# An antibody Fv against a CBM2 domain-containing protein

Our starting design is an antibody Fv that sits against the strands and neighbouring loops of a CBM2 domain-containing protein from Micromonosporaceae. All structures and binding effects here are computed, not measured, and may be mistaken.

Here is the target: MGAWSVDTPDVRGTYRVVQSFRDGFIGEILIKNTAGSDRAWTVRLDFPAGVGELRNQWLEGQPQPVFTQVDGEFVWRSTVDVRPGSTVSLRFQFGRVNAAPVPSVCTVNDAPCAFP

And here is the starting design: VH: QVQLVQSGAEVKKPGASVKVSCKASGYTFIDFGISWVRQAPGQGIEWMGWILPYDGKTNYAQKVQGRVTMTTDRSTSTAYMDLRSLRSDDTAVYYCARLAFPYTGDKIKPLSIDVWGQGTTVTVSS VL: DVVMTQSPLSLPVTLGQPASISCRSSQSLLDSYGRNRLNWFQQRPGQSPRRLIYKASNRVSGVPDRFSGSGSGTDFTLKISRVEAEDVGFYYCMQGLQSPITFGGGTKVEIK

Computed backbone of the complex, before any changes:
Amino acid sequence: MGAWSVDTPDVRGTYRVVQSFRDGFIGEILIKNTAGSDRAWTVRLDFPAGVGELRNQWLEGQPQPVFTQVDGEFVWRSTVDVRPGSTVSLRFQFGRVNAAPVPSVCTVNDAPCAFP
Amino acid sequence: QVQLVQSGAEVKKPGASVKVSCKASGYTFIDFGISWVRQAPGQGIEWMGWILPYDGKTNYAQKVQGRVTMTTDRSTSTAYMDLRSLRSDDTAVYYCARLAFPYTGDKIKPLSIDVWGQGTTVTVSS
Amino acid sequence: DVVMTQSPLSLPVTLGQPASISCRSSQSLLDSYGRNRLNWFQQRPGQSPRRLIYKASNRVSGVPDRFSGSGSGTDFTLKISRVEAEDVGFYYCMQGLQSPITFGGGTKVEIK
Repeated sequence: MGAWSVDTPDVRGTYRVVQSFRDGFIGEILIKNTAGSDRAWTVRLDFPAGVGELRNQWLEGQPQPVFTQVDGEFVWRSTVDVRPGSTVSLRFQFGRVNAAPVPSVCTVNDAPCAFP
Repeated sequence: QVQLVQSGAEVKKPGASVKVSCKASGYTFIDFGISWVRQAPGQGIEWMGWILPYDGKTNYAQKVQGRVTMTTDRSTSTAYMDLRSLRSDDTAVYYCARLAFPYTGDKIKPLSIDVWGQGTTVTVSS
Repeated sequence: DVVMTQSPLSLPVTLGQPASISCRSSQSLLDSYGRNRLNWFQQRPGQSPRRLIYKASNRVSGVPDRFSGSGSGTDFTLKISRVEAEDVGFYYCMQGLQSPITFGGGTKVEIK
């Protein structure tokens, strides 16, 4: 078992912090399908110790993904494929942050997320 | 709450088969795998294999390869473990347990067992 | 196969005193993201196992904070800061890095 290569994956994730608060933050993974056909996606997200509890999570303006938390890791799986060239925005709100809100794991279909 | 409830105790003779059921509740059945393990009297825990309900993929421990079949029924959220050609050293408590790591793509990710059934005692004696 | 070795096999402990259980793996349990794929389970007499610790050091919700896990790579420790009567039973480590899933041989904790 191994990780996918970071070279030009068909489905790409970009992580950013959308908004910071004193007691939490909202983050986003933009998921883009650069392939020539529809693609399903799976997101895995984890943070270092010190990031608070997940308060909310959603897919902007889209049918919601299946969400689960596995050994503290956050996993989303698409219920509707992303069409070629299209982008969807996965958002999540975490509570109190005692560490920088930079993921220790961020992948889309096992490819590492980009950070702008 | 997540719960796995197993079928009742079984007494079998050598050469027979046993089929243990494991009914899941409190979560979306196809999102997690089911692992089967056993514990012989006074012994440690031995892994038997796992099954992924969403596609039926299995992985069996070598010791039981060829004698075990694991299946699921999505409509009843139930996993089954069928062990054939029973021997006296198959006497054990058999547990189902939830695998806490979703399958992605063609690659199998690290697996974790989080919730256990209550166990099913299978006694094989002549 | 990843071999998991626990010590001691038997651990008699005076009530209220600390207990420490060691688990060693035959190869590193670090995954490709640097996380230790090691779990600790407790099996009380007559009961099925329950998970205490995941990813080497993360306590499962509802597990008393007298339980803690530490270690990395191949060497891991479960500690009970003050043993209570309800802590009697067997403790197992388990690696979830790869198939086949493998368990340590177990450590029997008992009150002396």

Numbering runs sequentially along each chain, with no antibody scheme applied.

The heavy chain covers a hydrophobic patch, with its F32 on target V70 and its P102 on target V70 and V75. Heavy-chain D31 forms a salt bridge with target R77. The light chain brings positive charge: its R35, R37, R51 and K55 pair with the target's acidic D46, D71 and E73, although both R35 and R37 also lie near target R44.

Each mutant is compared with the best so far, which we call the working design.

## The heavy-chain loops around the target's valines

We begin with heavy-chain P102S, in CDR-H3, and the predicted outcome is no real change in binding. Proline rests on target V70 and V75, whereas the more polar serine lies against target T42 in a shifted pose. Heavy-chain D31 trades its salt bridge to target R77 for a backbone hydrogen bond, and heavy-chain F101 settles against that arginine. The exchanges seem to cancel, and we keep proline.

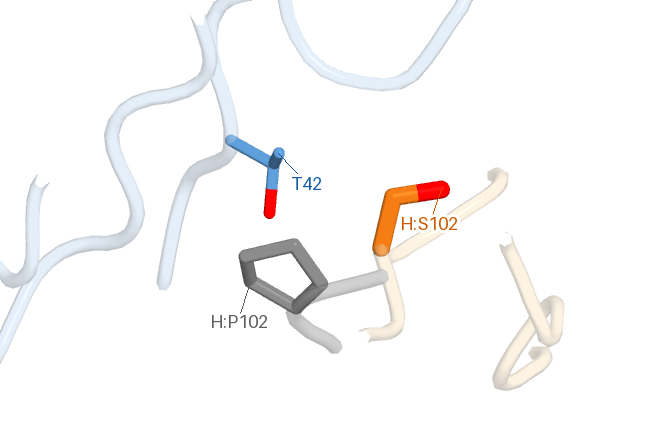
Heavy-chain P102S near target T42, with the old binder laid onto the new pose; in close-ups the old side chain is gray, the new one orange and the target blue. The close-ups each come from a single predicted structure, whose polar contacts are dashed; the text follows the consensus of the predictions, so the two can differ.

When heavy-chain D31N and A100V are introduced together, the modelled complex is weaker. No reliable pose emerges, so we can only reason from the old contacts. Asparagine gives up the charge that pairs with target R77, and valine adds bulk where alanine just grazes target V70 and D71. Either could matter, and neither is kept.

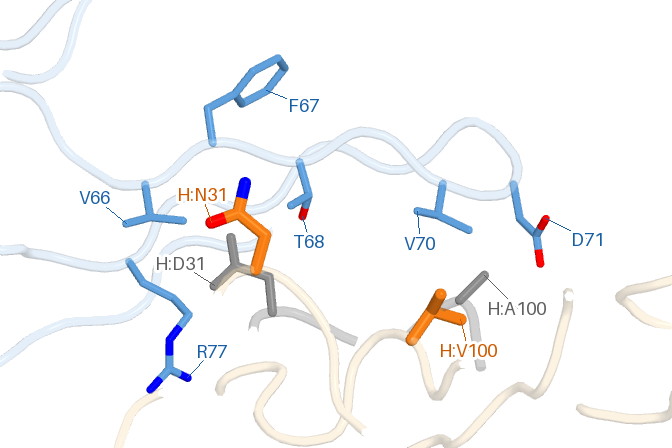
Heavy-chain D31N and A100V, with target F67, T68, V70, D71 and R77.

The sequence containing heavy-chain F32Y, in CDR-H1, is predicted to bind more tightly. Phenylalanine lies on target V70, but tyrosine only brushes target T68. As the pose shifts, light-chain R35 gains a hydrogen bond to target S104 and loses its salt bridge to target E73. The hydroxyl may prefer more polar surroundings, though these contacts do not clearly explain the gain. F32Y enters the working design.

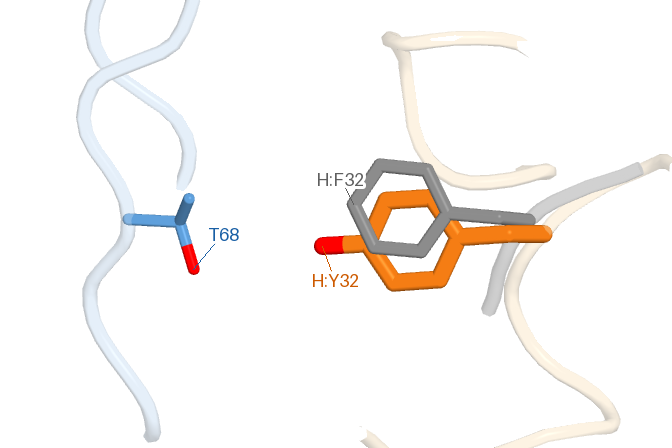
Heavy-chain F32Y near target T68, with the old binder laid onto the new pose.

For heavy-chain P102Q and Y103D with light-chain K55N, the prediction is essentially unchanged affinity. The pose moves, and position 102 leaves target V75 for T42, its glutamine hydrogen bonding to target D110. Position 103 swaps a glancing contact with target R77 for a backbone hydrogen bond to target T42. Meanwhile, light-chain K55N gives up salt bridges to target D46 and E73. New hydrogen bonds may offset lost charge pairs, and the working design stays as it is.

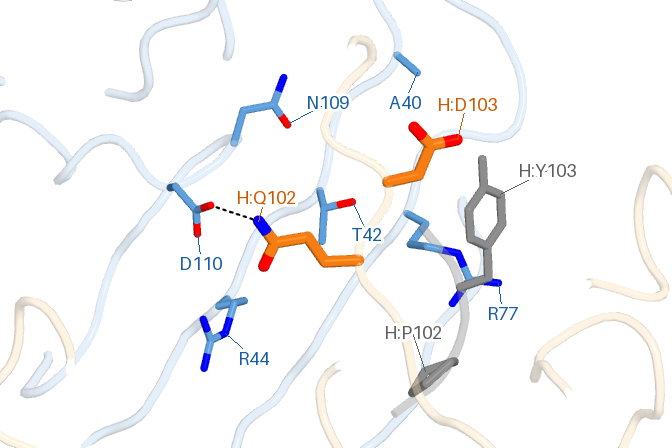
Heavy-chain P102Q and Y103D near target T42, R44, R77 and D110, with the old binder laid onto the new pose.

The mutant with heavy-chain Y32I and T104R plus light-chain Y33K looks like a large step backward in predicted binding. Its pose is too uncertain to read. It removes two aromatic rings, one near target T68 and one on target V105, and replaces a threonine resting on target T42. It also adds two positive charges near target R44, so repulsion is plausible, but we cannot single out a cause. We leave all three behind.

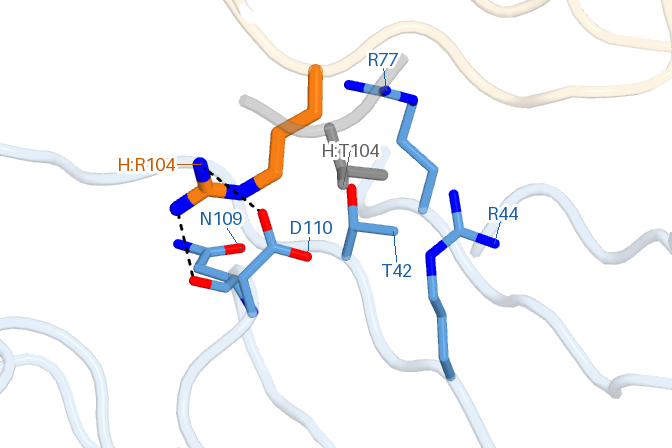
Heavy-chain T104R, with target T42, R44, R77 and D110.

## CDR-H1 and CDR-L1

The computed outcome of heavy-chain D31N with light-chain R35Y is a gain in binding. In a shifted pose, heavy-chain N31 leaves target R77 to lie against target F67 and hydrogen bond to its backbone. Light-chain Y35 replaces arginine's salt bridge to target D46 with a hydrogen bond, and lays its ring on target E73 and V105. Tyrosine may suit this mixed surface because it offers both a polar tip and a broad face.

Heavy-chain Y32 also settles onto target T68 and bonds to the backbone of target Q69. We carry both mutations forward without crediting either alone. Notice that D31N has now appeared in two mutants with opposite outcomes, so context matters.

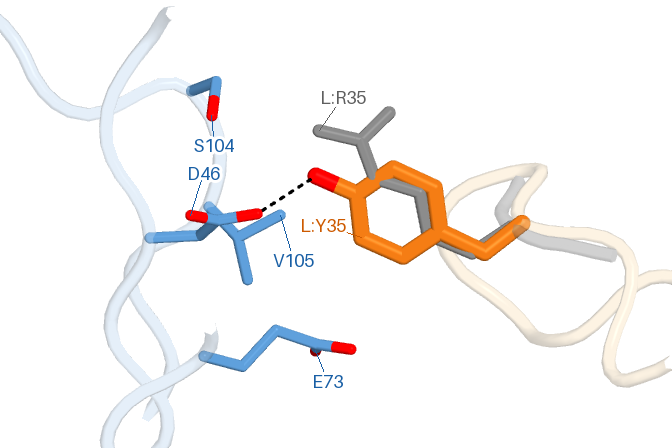
Light-chain R35Y with target D46, E73, S104 and V105, with the old binder laid onto the new pose.

## CDR-H3 and neighbouring loops

When heavy-chain P102A is introduced, the predicted complex is much tighter. By now proline has no steady target contact, whereas alanine sits on target V75, and heavy-chain S112 comes to rest on target V70. Releasing proline's backbone constraint may help, but serine and glutamine also do that, and in earlier designs they move toward target T42 with no net gain. A small nonpolar side chain seems the better match for the valine. P102A joins the working design.

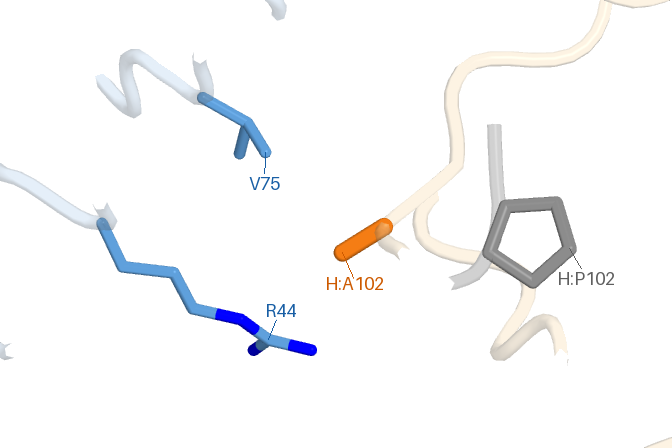
Heavy-chain P102A, with target R44 and V75.

The sequence containing heavy-chain T104H is expected to bind about as tightly as before. Threonine only skims target R44 and D110, while histidine hydrogen bonds to D110. An exposed hydrogen bond competes with water, which may be why it adds so little. Threonine stays.

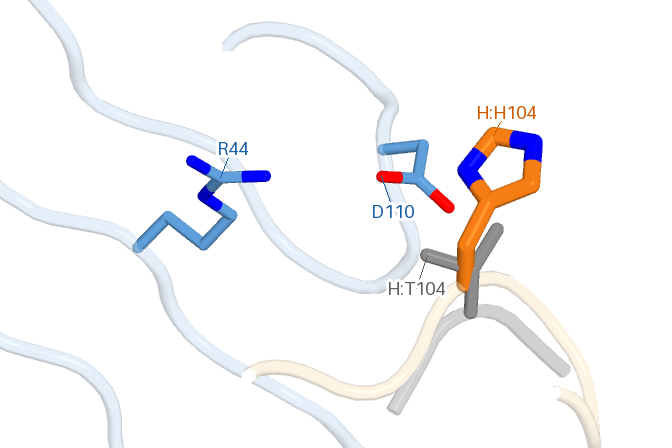
Heavy-chain T104H, with target R44 and D110.

For heavy-chain D106G, the prediction is a loss of affinity. Neither residue has a lasting target contact, and neighbouring heavy-chain G105 even gains a backbone hydrogen bond to target D110. The contacts do not explain the loss, though a second consecutive glycine might make the loop too flexible. We keep aspartate.

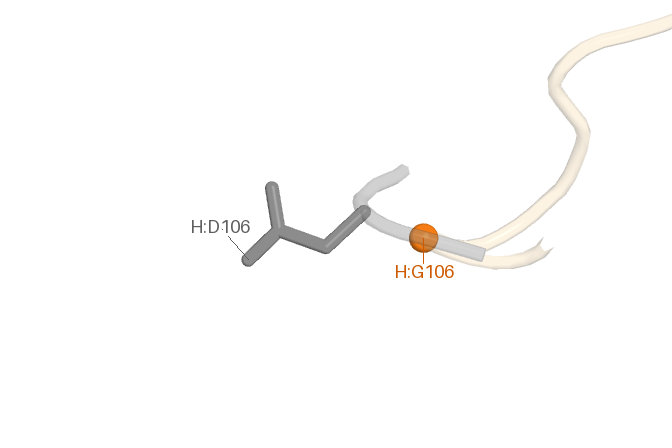
Heavy-chain D106G, with no target residue close enough to draw.

Heavy-chain K57E, in CDR-H2, looks like a step backward in modelled binding. Neither lysine nor glutamate holds a contact with the target, so the reason is unclear. Reversing the charge could act at a distance or disturb the loop. We retain lysine.

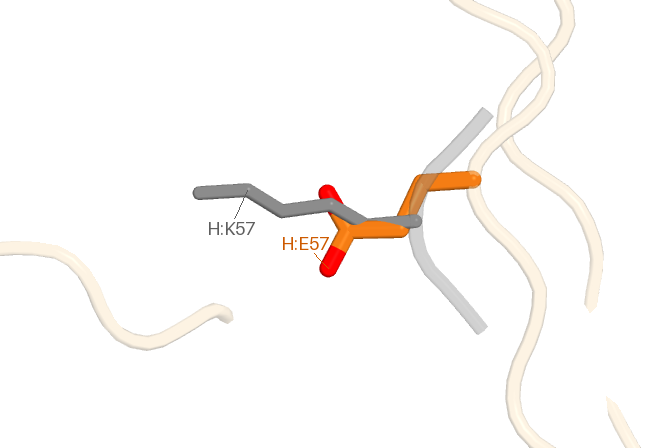
Heavy-chain K57E, with no target residue close enough to draw.

The predicted outcome of heavy-chain F101V with T104H is no real change in binding. Valine, like phenylalanine before it, only brushes target T68 and V75. Histidine again bonds to target D110, but heavy-chain A102 loses its contact with target V75. Since T104H alone is neutral, the large ring at position 101 appears dispensable here. Neither mutation is adopted.

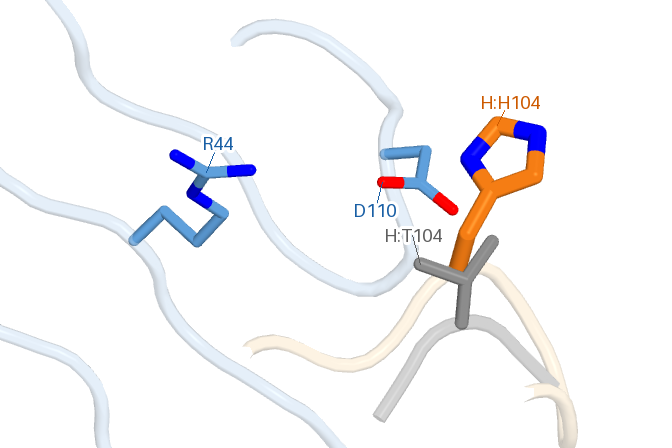
Heavy-chain T104H, with target R44 and D110.

## The acidic patch and the surrounding interface

When heavy-chain F101N and D114S are introduced with light-chain Y35D, the modelled complex is far weaker, with no dependable pose. Both heavy-chain positions make only light contacts beforehand, around target V75 and V70. Light-chain Y35D, however, removes a well-seated ring and would put negative charge beside target D46 and E73. That is a likely explanation, though the three effects cannot be separated. We discard the set.

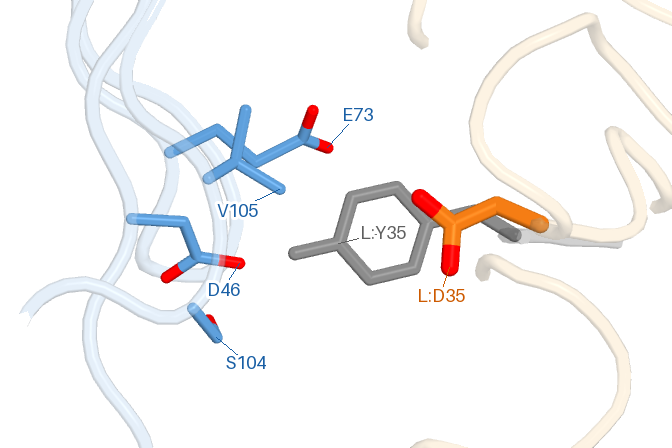
Light-chain Y35D with target D46, E73, S104 and V105, with the mutant laid onto the earlier design's pose.

The sequence containing heavy-chain Y103N is predicted to bind more loosely. Tyrosine lies against target R77, and asparagine keeps that contact while adding a hydrogen bond. Even so, a small amide may be a poor substitute for an aromatic face against arginine's flat, charged group. Tyrosine stays.

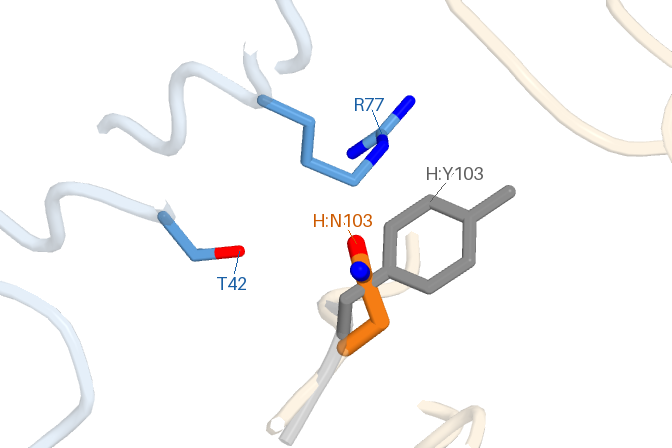
Heavy-chain Y103N, with target T42 and R77.

For heavy-chain L52I and I108V with light-chain V60I, the prediction is a gain of affinity. None of the old side chains steadily touches the target, and of the new ones only light-chain I60 grazes it, at D71. Heavy-chain G105 gains a backbone hydrogen bond to target R77, while heavy-chain S112 leaves target V70. These conservative swaps may adjust how the loops sit, but the contacts offer little explanation. All three enter the working design.

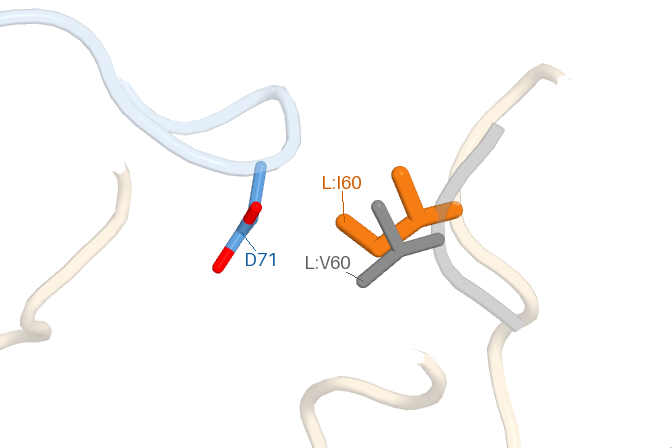
Light-chain V60I, with target D71.

Heavy-chain L111N, in CDR-H3, looks like a large step backward in predicted binding. Both side chains rest on target V70, but asparagine puts a polar amide against a hydrophobic surface, probably shedding water with little in return. Heavy-chain Y54 also loses its contact with target T79, and a new hydrogen bond from heavy-chain S112 to target D71 does not compensate. We keep leucine.

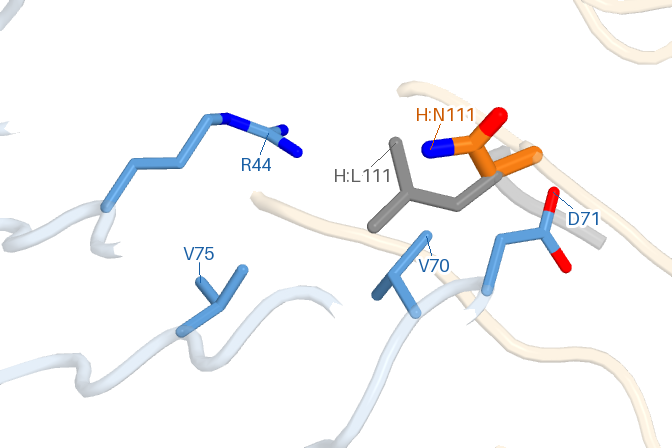
Heavy-chain L111N, with target R44, V70, D71 and V75.

## What this target wants

The best design carries heavy-chain D31N, F32Y, L52I, P102A and I108V, with light-chain R35Y and V60I. It is predicted to bind far better than the start, and its modelled interface is a confident one.

Its sequence is: VH: QVQLVQSGAEVKKPGASVKVSCKASGYTFINYGISWVRQAPGQGIEWMGWIIPYDGKTNYAQKVQGRVTMTTDRSTSTAYMDLRSLRSDDTAVYYCARLAFAYTGDKVKPLSIDVWGQGTTVTVSS VL: DVVMTQSPLSLPVTLGQPASISCRSSQSLLDSYGYNRLNWFQQRPGQSPRRLIYKASNRISGVPDRFSGSGSGTDFTLKISRVEAEDVGFYYCMQGLQSPITFGGGTKVEIK

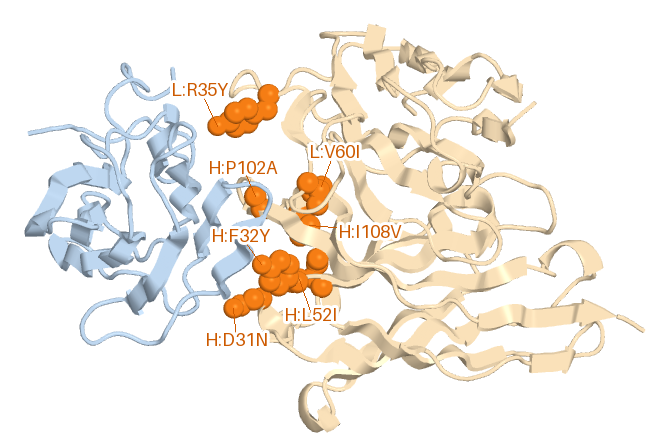
The whole final complex, with the target pale blue, the binder pale orange and side chains that differ from the start as orange spheres.

The predictions favor nonpolar side chains over the target's valines: heavy-chain L111 and A100 on V70, and a small heavy-chain A102 on V75. They favor an aromatic heavy-chain Y103 against target R77. Along target V66 to Q69, heavy-chain Y54 supplies packing, while heavy-chain N31 and Y32 hydrogen bond to the backbone.

On the light chain, the favored design sets Y33 and Y35 on target V105, with hydrogen bonds to nearby polar residues. Light-chain R37, R51 and K55 meet the target's acidic D46, D71 and E73 with positive charge, although one mutant loses K55 at no net predicted cost.

The predictions argue against a polar side chain at heavy-chain 111, losing the ring at heavy-chain 103, and heavy-chain D106G or K57E, even though those two lack steady target contacts. More tentatively, they discourage negative charge at light-chain 35 and extra positive charge near target R44. Here, they favor a well-matched surface over simply adding another hydrogen bond.